User: What surface does this 64-residue minibinder cover on its target, an HNH domain-containing protein from Planctomycetota?

Target sequence: MNTNPECALCGRFPKKGTTEHHLIPRMCHRNKWFQKNFTREQMQTTIPLCRDCHNAVHKFVPKEKELGRHFHSLDLLKSHPQIAKFATWASKQK

Starting binder: MLTLDELLAADDDSSEELFALINRYLAQQGYVPDPEEPEPESEEDRASFRAFKAIFNRIMDAHQ

In silico complex, binder last:
Amino acid sequence: MNTNPECALCGRFPKKGTTEHHLIPRMCHRNKWFQKNFTREQMQTTIPLCRDCHNAVHKFVPKEKELGRHFHSLDLLKSHPQIAKFATWASKQK
Amino acid sequence: MLTLDELLAADDDSSEELFALINRYLAQQGYVPDPEEPEPESEEDRASFRAFKAIFNRIMDAHQ
Repeated sequence: MNTNPECALCGRFPKKGTTEHHLIPRMCHRNKWFQKNFTREQMQTTIPLCRDCHNAVHKFVPKEKELGRHFHSLDLLKSHPQIAKFATWASKQK
Repeated sequence: MLTLDELLAADDDSSEELFALINRYLAQQGYVPDPEEPEPESEEDRASFRAFKAIFNRIMDAHQ
């Protein structure tokens, strides 16, 4: 019985639910470079993240333009060495 | 005073507990507490973030 969305990074089904993480952060949506390089559909794409994984993403990539420029997909996020290690750690937590 | 051995052995349950413990250890060492993105970015801030990542990596490796 999975009433909560699965976290896209750690794979847990958190009791407190997930948040929708914009792969391209909303502050980037008004930036002309992002408007030229990404479609409206890409700008609106989110993934569900638990609180811990959401915190880790912003801890290890605190510059939102870097997050949007270099980590704008789930596969790219998973390629980040600290985010990858954190997701494994988080997957083992209750 | 928090030692490195105590930090590596800690049984944290959440990102908040884990990051707070790392920040407490780093503050004891004289680093900027919570070394997030400052503006403008200084060398002290870059060094603090590098130290955070290094400690974080050591904790992750200890719990493999």

Expert: It covers a mostly helical surface formed by two stretches of the target, R51 to K63 and Q82 to Q93, where aromatic side chains lie among charged and polar ones. All structures and binding effects described here are computed predictions, not laboratory measurements.

User: With the starting binder as the parent sequence, what does the swap F56V do?

Expert: The mutant scores far below the parent sequence. Binder F56, in helix 3, rests against target F60, Q82 and F86, and with valine the model finds no reliable binding arrangement. The small, branched side chain probably cannot fill the space of the ring.

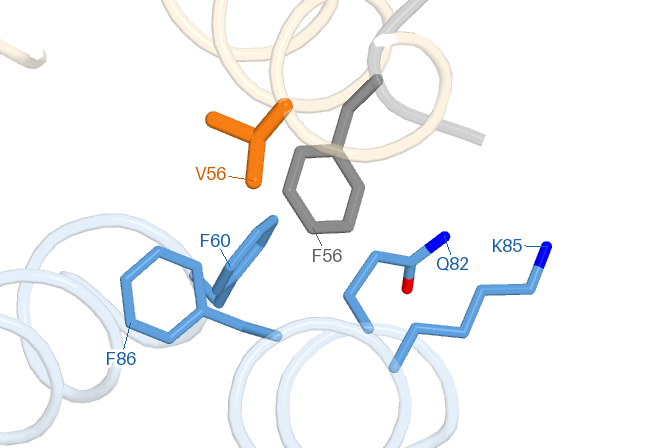
F56V beside target F60, Q82, K85 and F86, with the old side chain in gray, the new one in orange and target residues in blue. In every panel, a dashed line is a polar contact in that particular model; the text follows the consensus of the predictions, so the two can differ.

User: What about D34L?

Expert: By the model, this mutant is far less likely to bind. Binder D34, in a loop, forms a salt bridge with target K59. Leucine cannot pair with that charge, which may be why this sequence has no dependable placement.

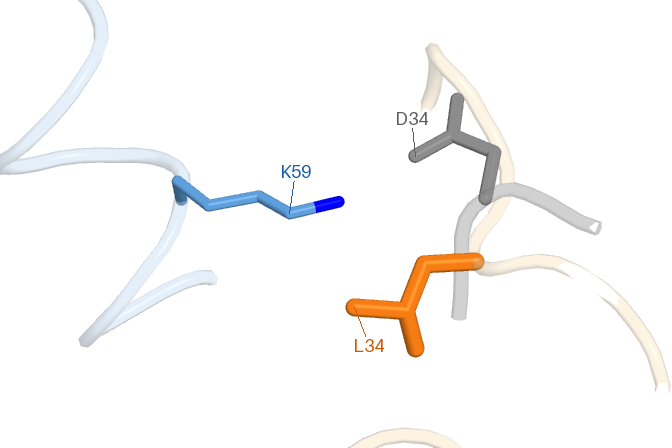
D34L near target K59, with the mutant laid onto the parent sequence's pose.

User: And F56E?

Expert: It scores far below the parent sequence, and the complex becomes uncertain. Glutamate puts a charge where the binder's ring meets target F60 and F86, and burying it there is probably costly.

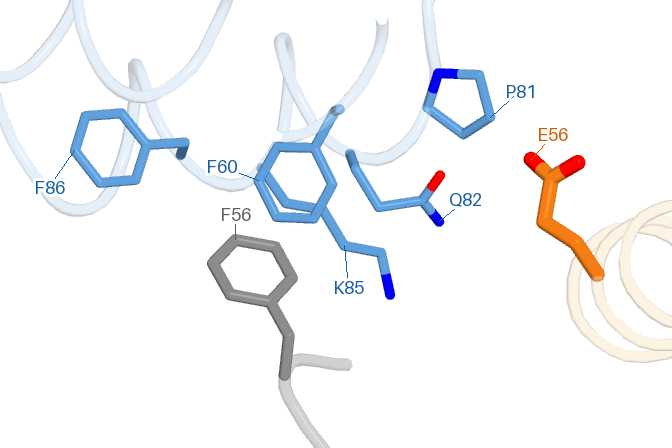
F56E laid onto the parent sequence's pose, near target F60, Q82, K85 and F86.

User: How does M60W fare?

Expert: Predicted binding is much less likely. Binder M60, in helix 3, lies against target K85 and W89. With tryptophan the model cannot settle on a pose, suggesting that the rigid double ring fits poorly where flexible methionine can adapt.

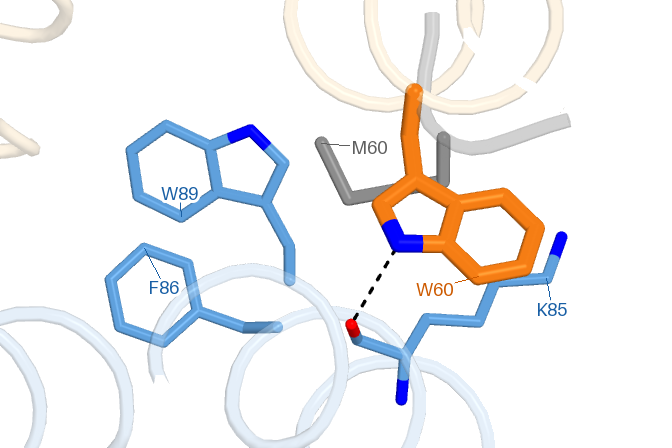
M60W with target K85, F86 and W89.

User: What happens with D12P+N23D?

Expert: This mutant scores above the parent sequence and takes its place. Before and after, binder loop position 12 only grazes target W89 and Q93, as position 23 in helix 2 does target K59. Elsewhere, binder L18 gains contact with target F86. Proline may stiffen the loop and aspartate may suit the nearby lysine, but neither swap can be credited alone.

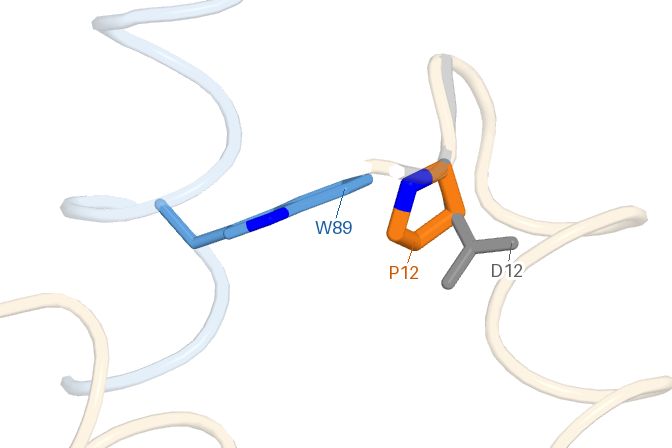
D12P beside target W89.

User: What does L18R do on that background?

Expert: It makes binding far less likely, by the model. Binder L18, in helix 2, nestles against target F86 and W89, whereas the arginine mutant has no trustworthy pose. Those rings appear to prefer a compact, nonpolar partner to a long, charged one.

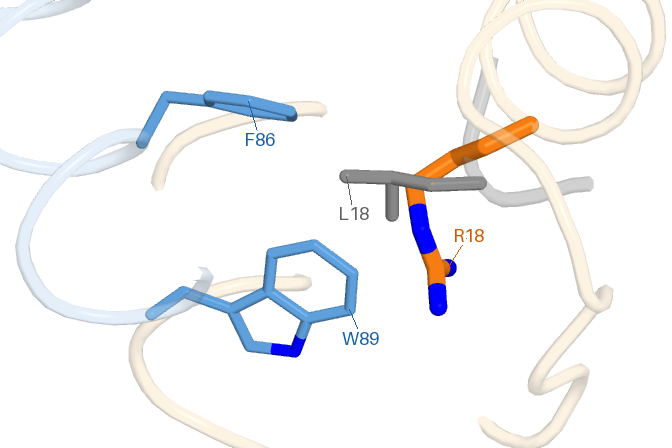
L18R with target F86 and W89.

User: How about K53L?

Expert: The mutant scores below the parent sequence. Binder K53, in helix 3, leans on target F60 and Q82. Leucine keeps both contacts, and binder E16 gains packing against target R51, so the contacts do not explain the drop.

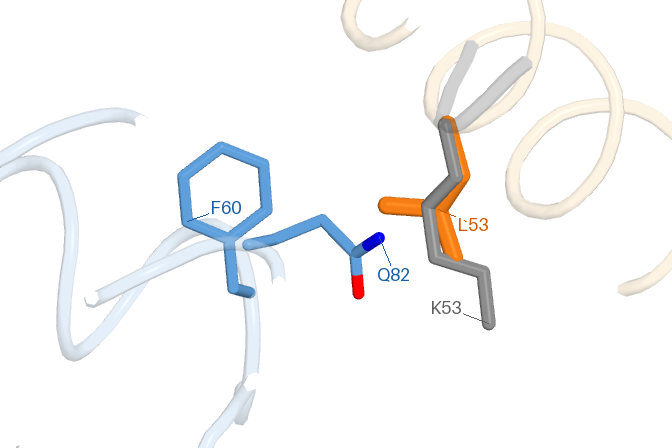
K53L with target F60 and Q82.

User: And D23E+K53E?

Expert: Together they score far below the parent sequence. Binder E23 makes a salt bridge with target K59, which D23 only brushes, while binder F19 and F49 gain contacts with target N55 and P62, respectively. However, binder position 53 loses target F60 and keeps only Q82. That loss or the charge reversal may outweigh the gains, though the two swaps' effects cannot be separated.

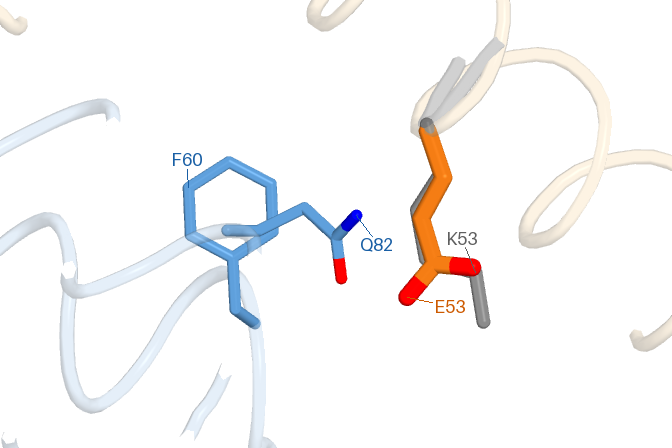
K53E with target F60 and Q82.

User: What comes of K53L+F56L?

Expert: The model makes this mutant much less likely to bind and cannot place it reliably. Both original binder residues touch target F60 and Q82, and F56 also reaches target F86. Since K53L alone costs less and keeps its pose, losing the ring probably adds to the damage.

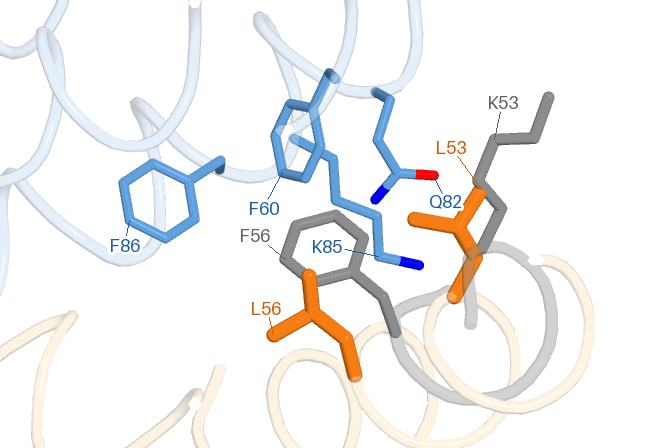
K53L+F56L among target F60, Q82, K85 and F86.

User: What about F56W?

Expert: It scores far below the parent sequence. Tryptophan is aromatic, yet no convincing arrangement replaces phenylalanine's contacts with target F60, Q82 and F86. Size and shape seem to matter here as well as chemistry.

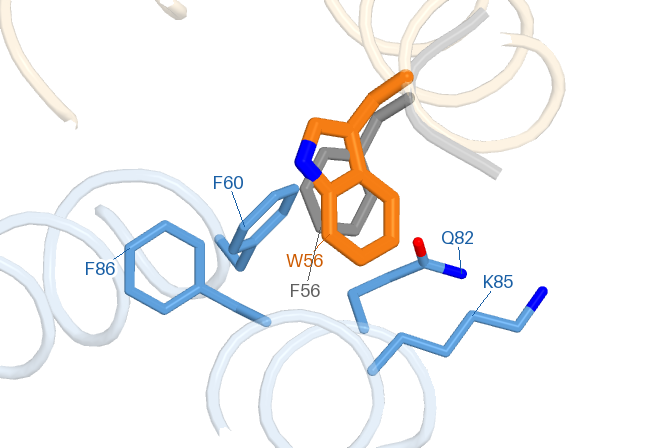
F56W among target F60, Q82, K85 and F86.

User: What does D34L do with D12P+N23D present?

Expert: Here it scores above the parent sequence and is carried forward. Binder position 34 trades its salt bridge with target K59 for a glancing contact, while binder N57 gains packing against target K85. The same swap scores far below the starting binder, so background matters. Perhaps binder D23 offers K59 another negative partner, making D34 dispensable.

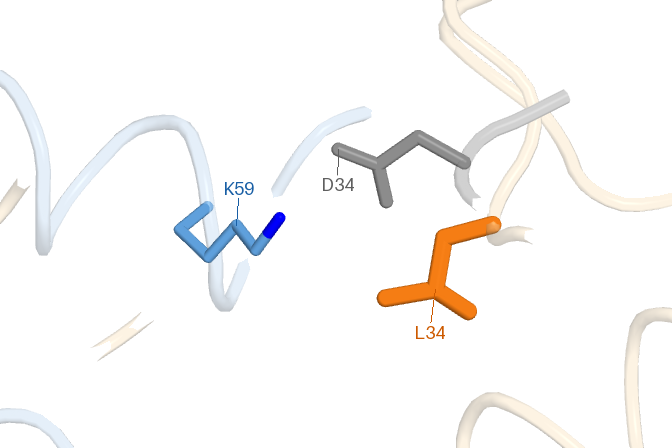
D34L beside target K59.

User: How does D13K fare?

Expert: It scores about level with the parent sequence and is not kept. Either side chain at this binder loop position only skims target W89 and Q93, which may be why reversing the charge matters little.

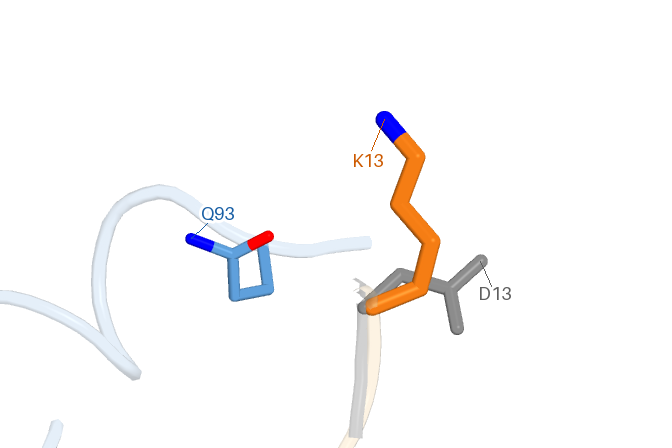
D13K near target Q93.

User: And K53W?

Expert: Binding becomes far less likely, by the model. The binder's lysine lies along target F60 and Q82, but tryptophan leaves the docking uncertain. Its bulk may crowd a site suited to a slender chain.

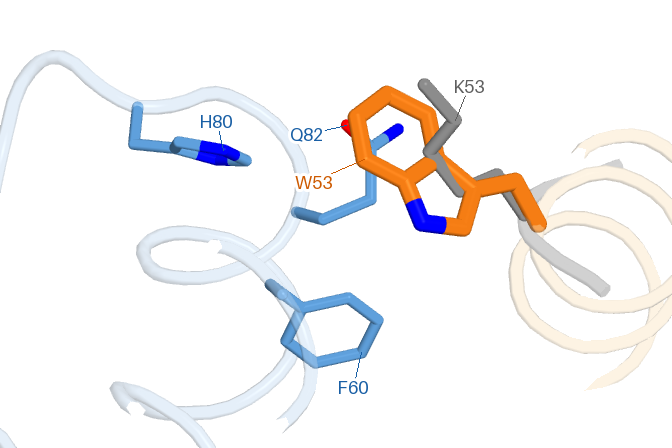
K53W with target F60, H80 and Q82.

User: What does E37N do?

Expert: This mutant scores above the parent sequence and replaces it. Neither residue at this binder loop position holds a lasting contact with the target, although binder E16 picks up packing against target R51. Any effect is presumably indirect, and the contacts leave its cause unclear.

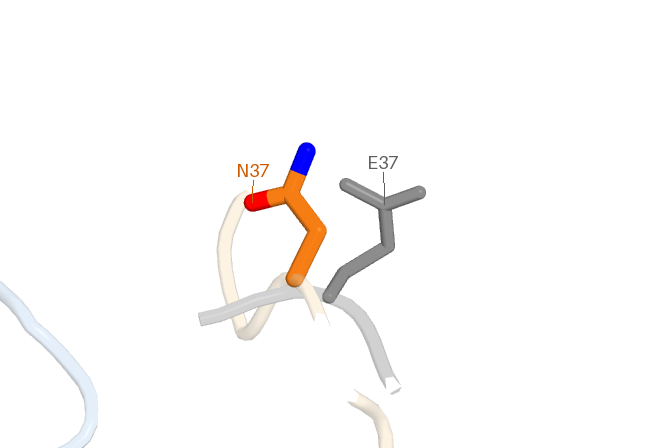
E37N, with no target residue close enough to draw.

User: What about F56N?

Expert: It is less likely to bind, by the model. Binder F56 touches target F60, Q82, K85 and F86 in this parent sequence, and asparagine retains only F60. A salt bridge now present between binder D23 and target K59 also disappears. The small polar side chain probably cannot span the patch.

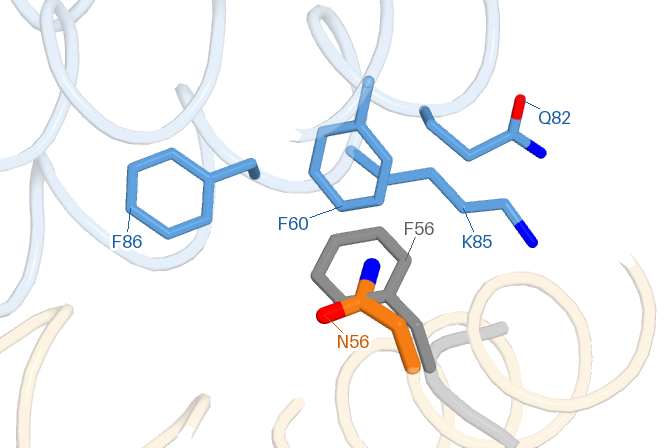
F56N among target F60, Q82, K85 and F86.

User: And D5E?

Expert: The predicted chance of binding is essentially unchanged, so the parent sequence stays. The swap preserves the charge in binder helix 1, and neither residue steadily engages the target.

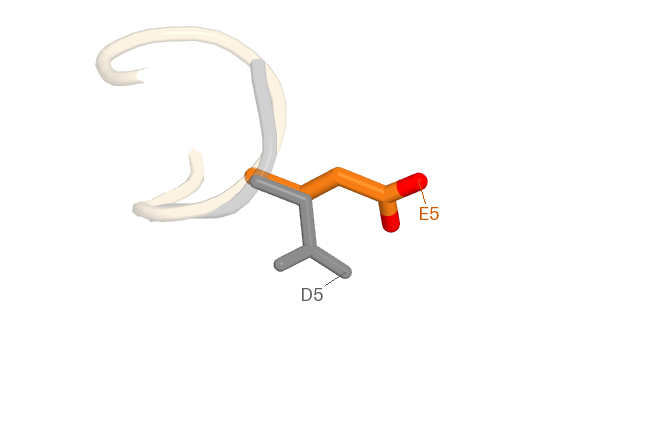
D5E, with no target residue near enough to show.

User: Which design is best overall?

Expert: The mutant carrying D12P+N23D+D34L+E37N, which scores far above the starting binder and has a confidently predicted interface.

Its sequence: MLTLDELLAADPDSSEELFALIDRYLAQQGYVPLPENPEPESEEDRASFRAFKAIFNRIMDAHQ

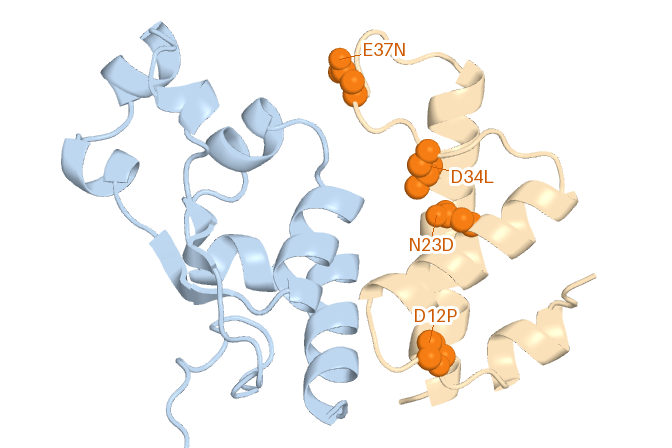
The final complex, with the target in pale blue, the binder in pale orange and side chains that differ from the start as orange spheres.

User: What does this target want from a binder?

Expert: The predictions favor a nonpolar core from binder helices 2 and 3 covering target F60, F86 and W89. On the binder, that means phenylalanine at 56, which outscores every replacement tried, with leucine at 18, flexible methionine at 60 and slender lysine at 53. Binder F19, F49 and F52 complete the core, though no swap tests them.

Polar contacts surround it. Binder S15 hydrogen-bonds to target D52 and N55, and binder N57 to target Q82. Binder E16, D23, E41 and D61 pair with target R51, K59, K63 and K85, respectively. At the binder's edges, the predictions favor P12 with D23, L34 once that pair is present, and N37.

They disfavor replacing binder F56, putting arginine at 18 or tryptophan at 53 or 60, and using K53L or D23E+K53E. They also suggest against leaving target K59 without an acidic neighbor.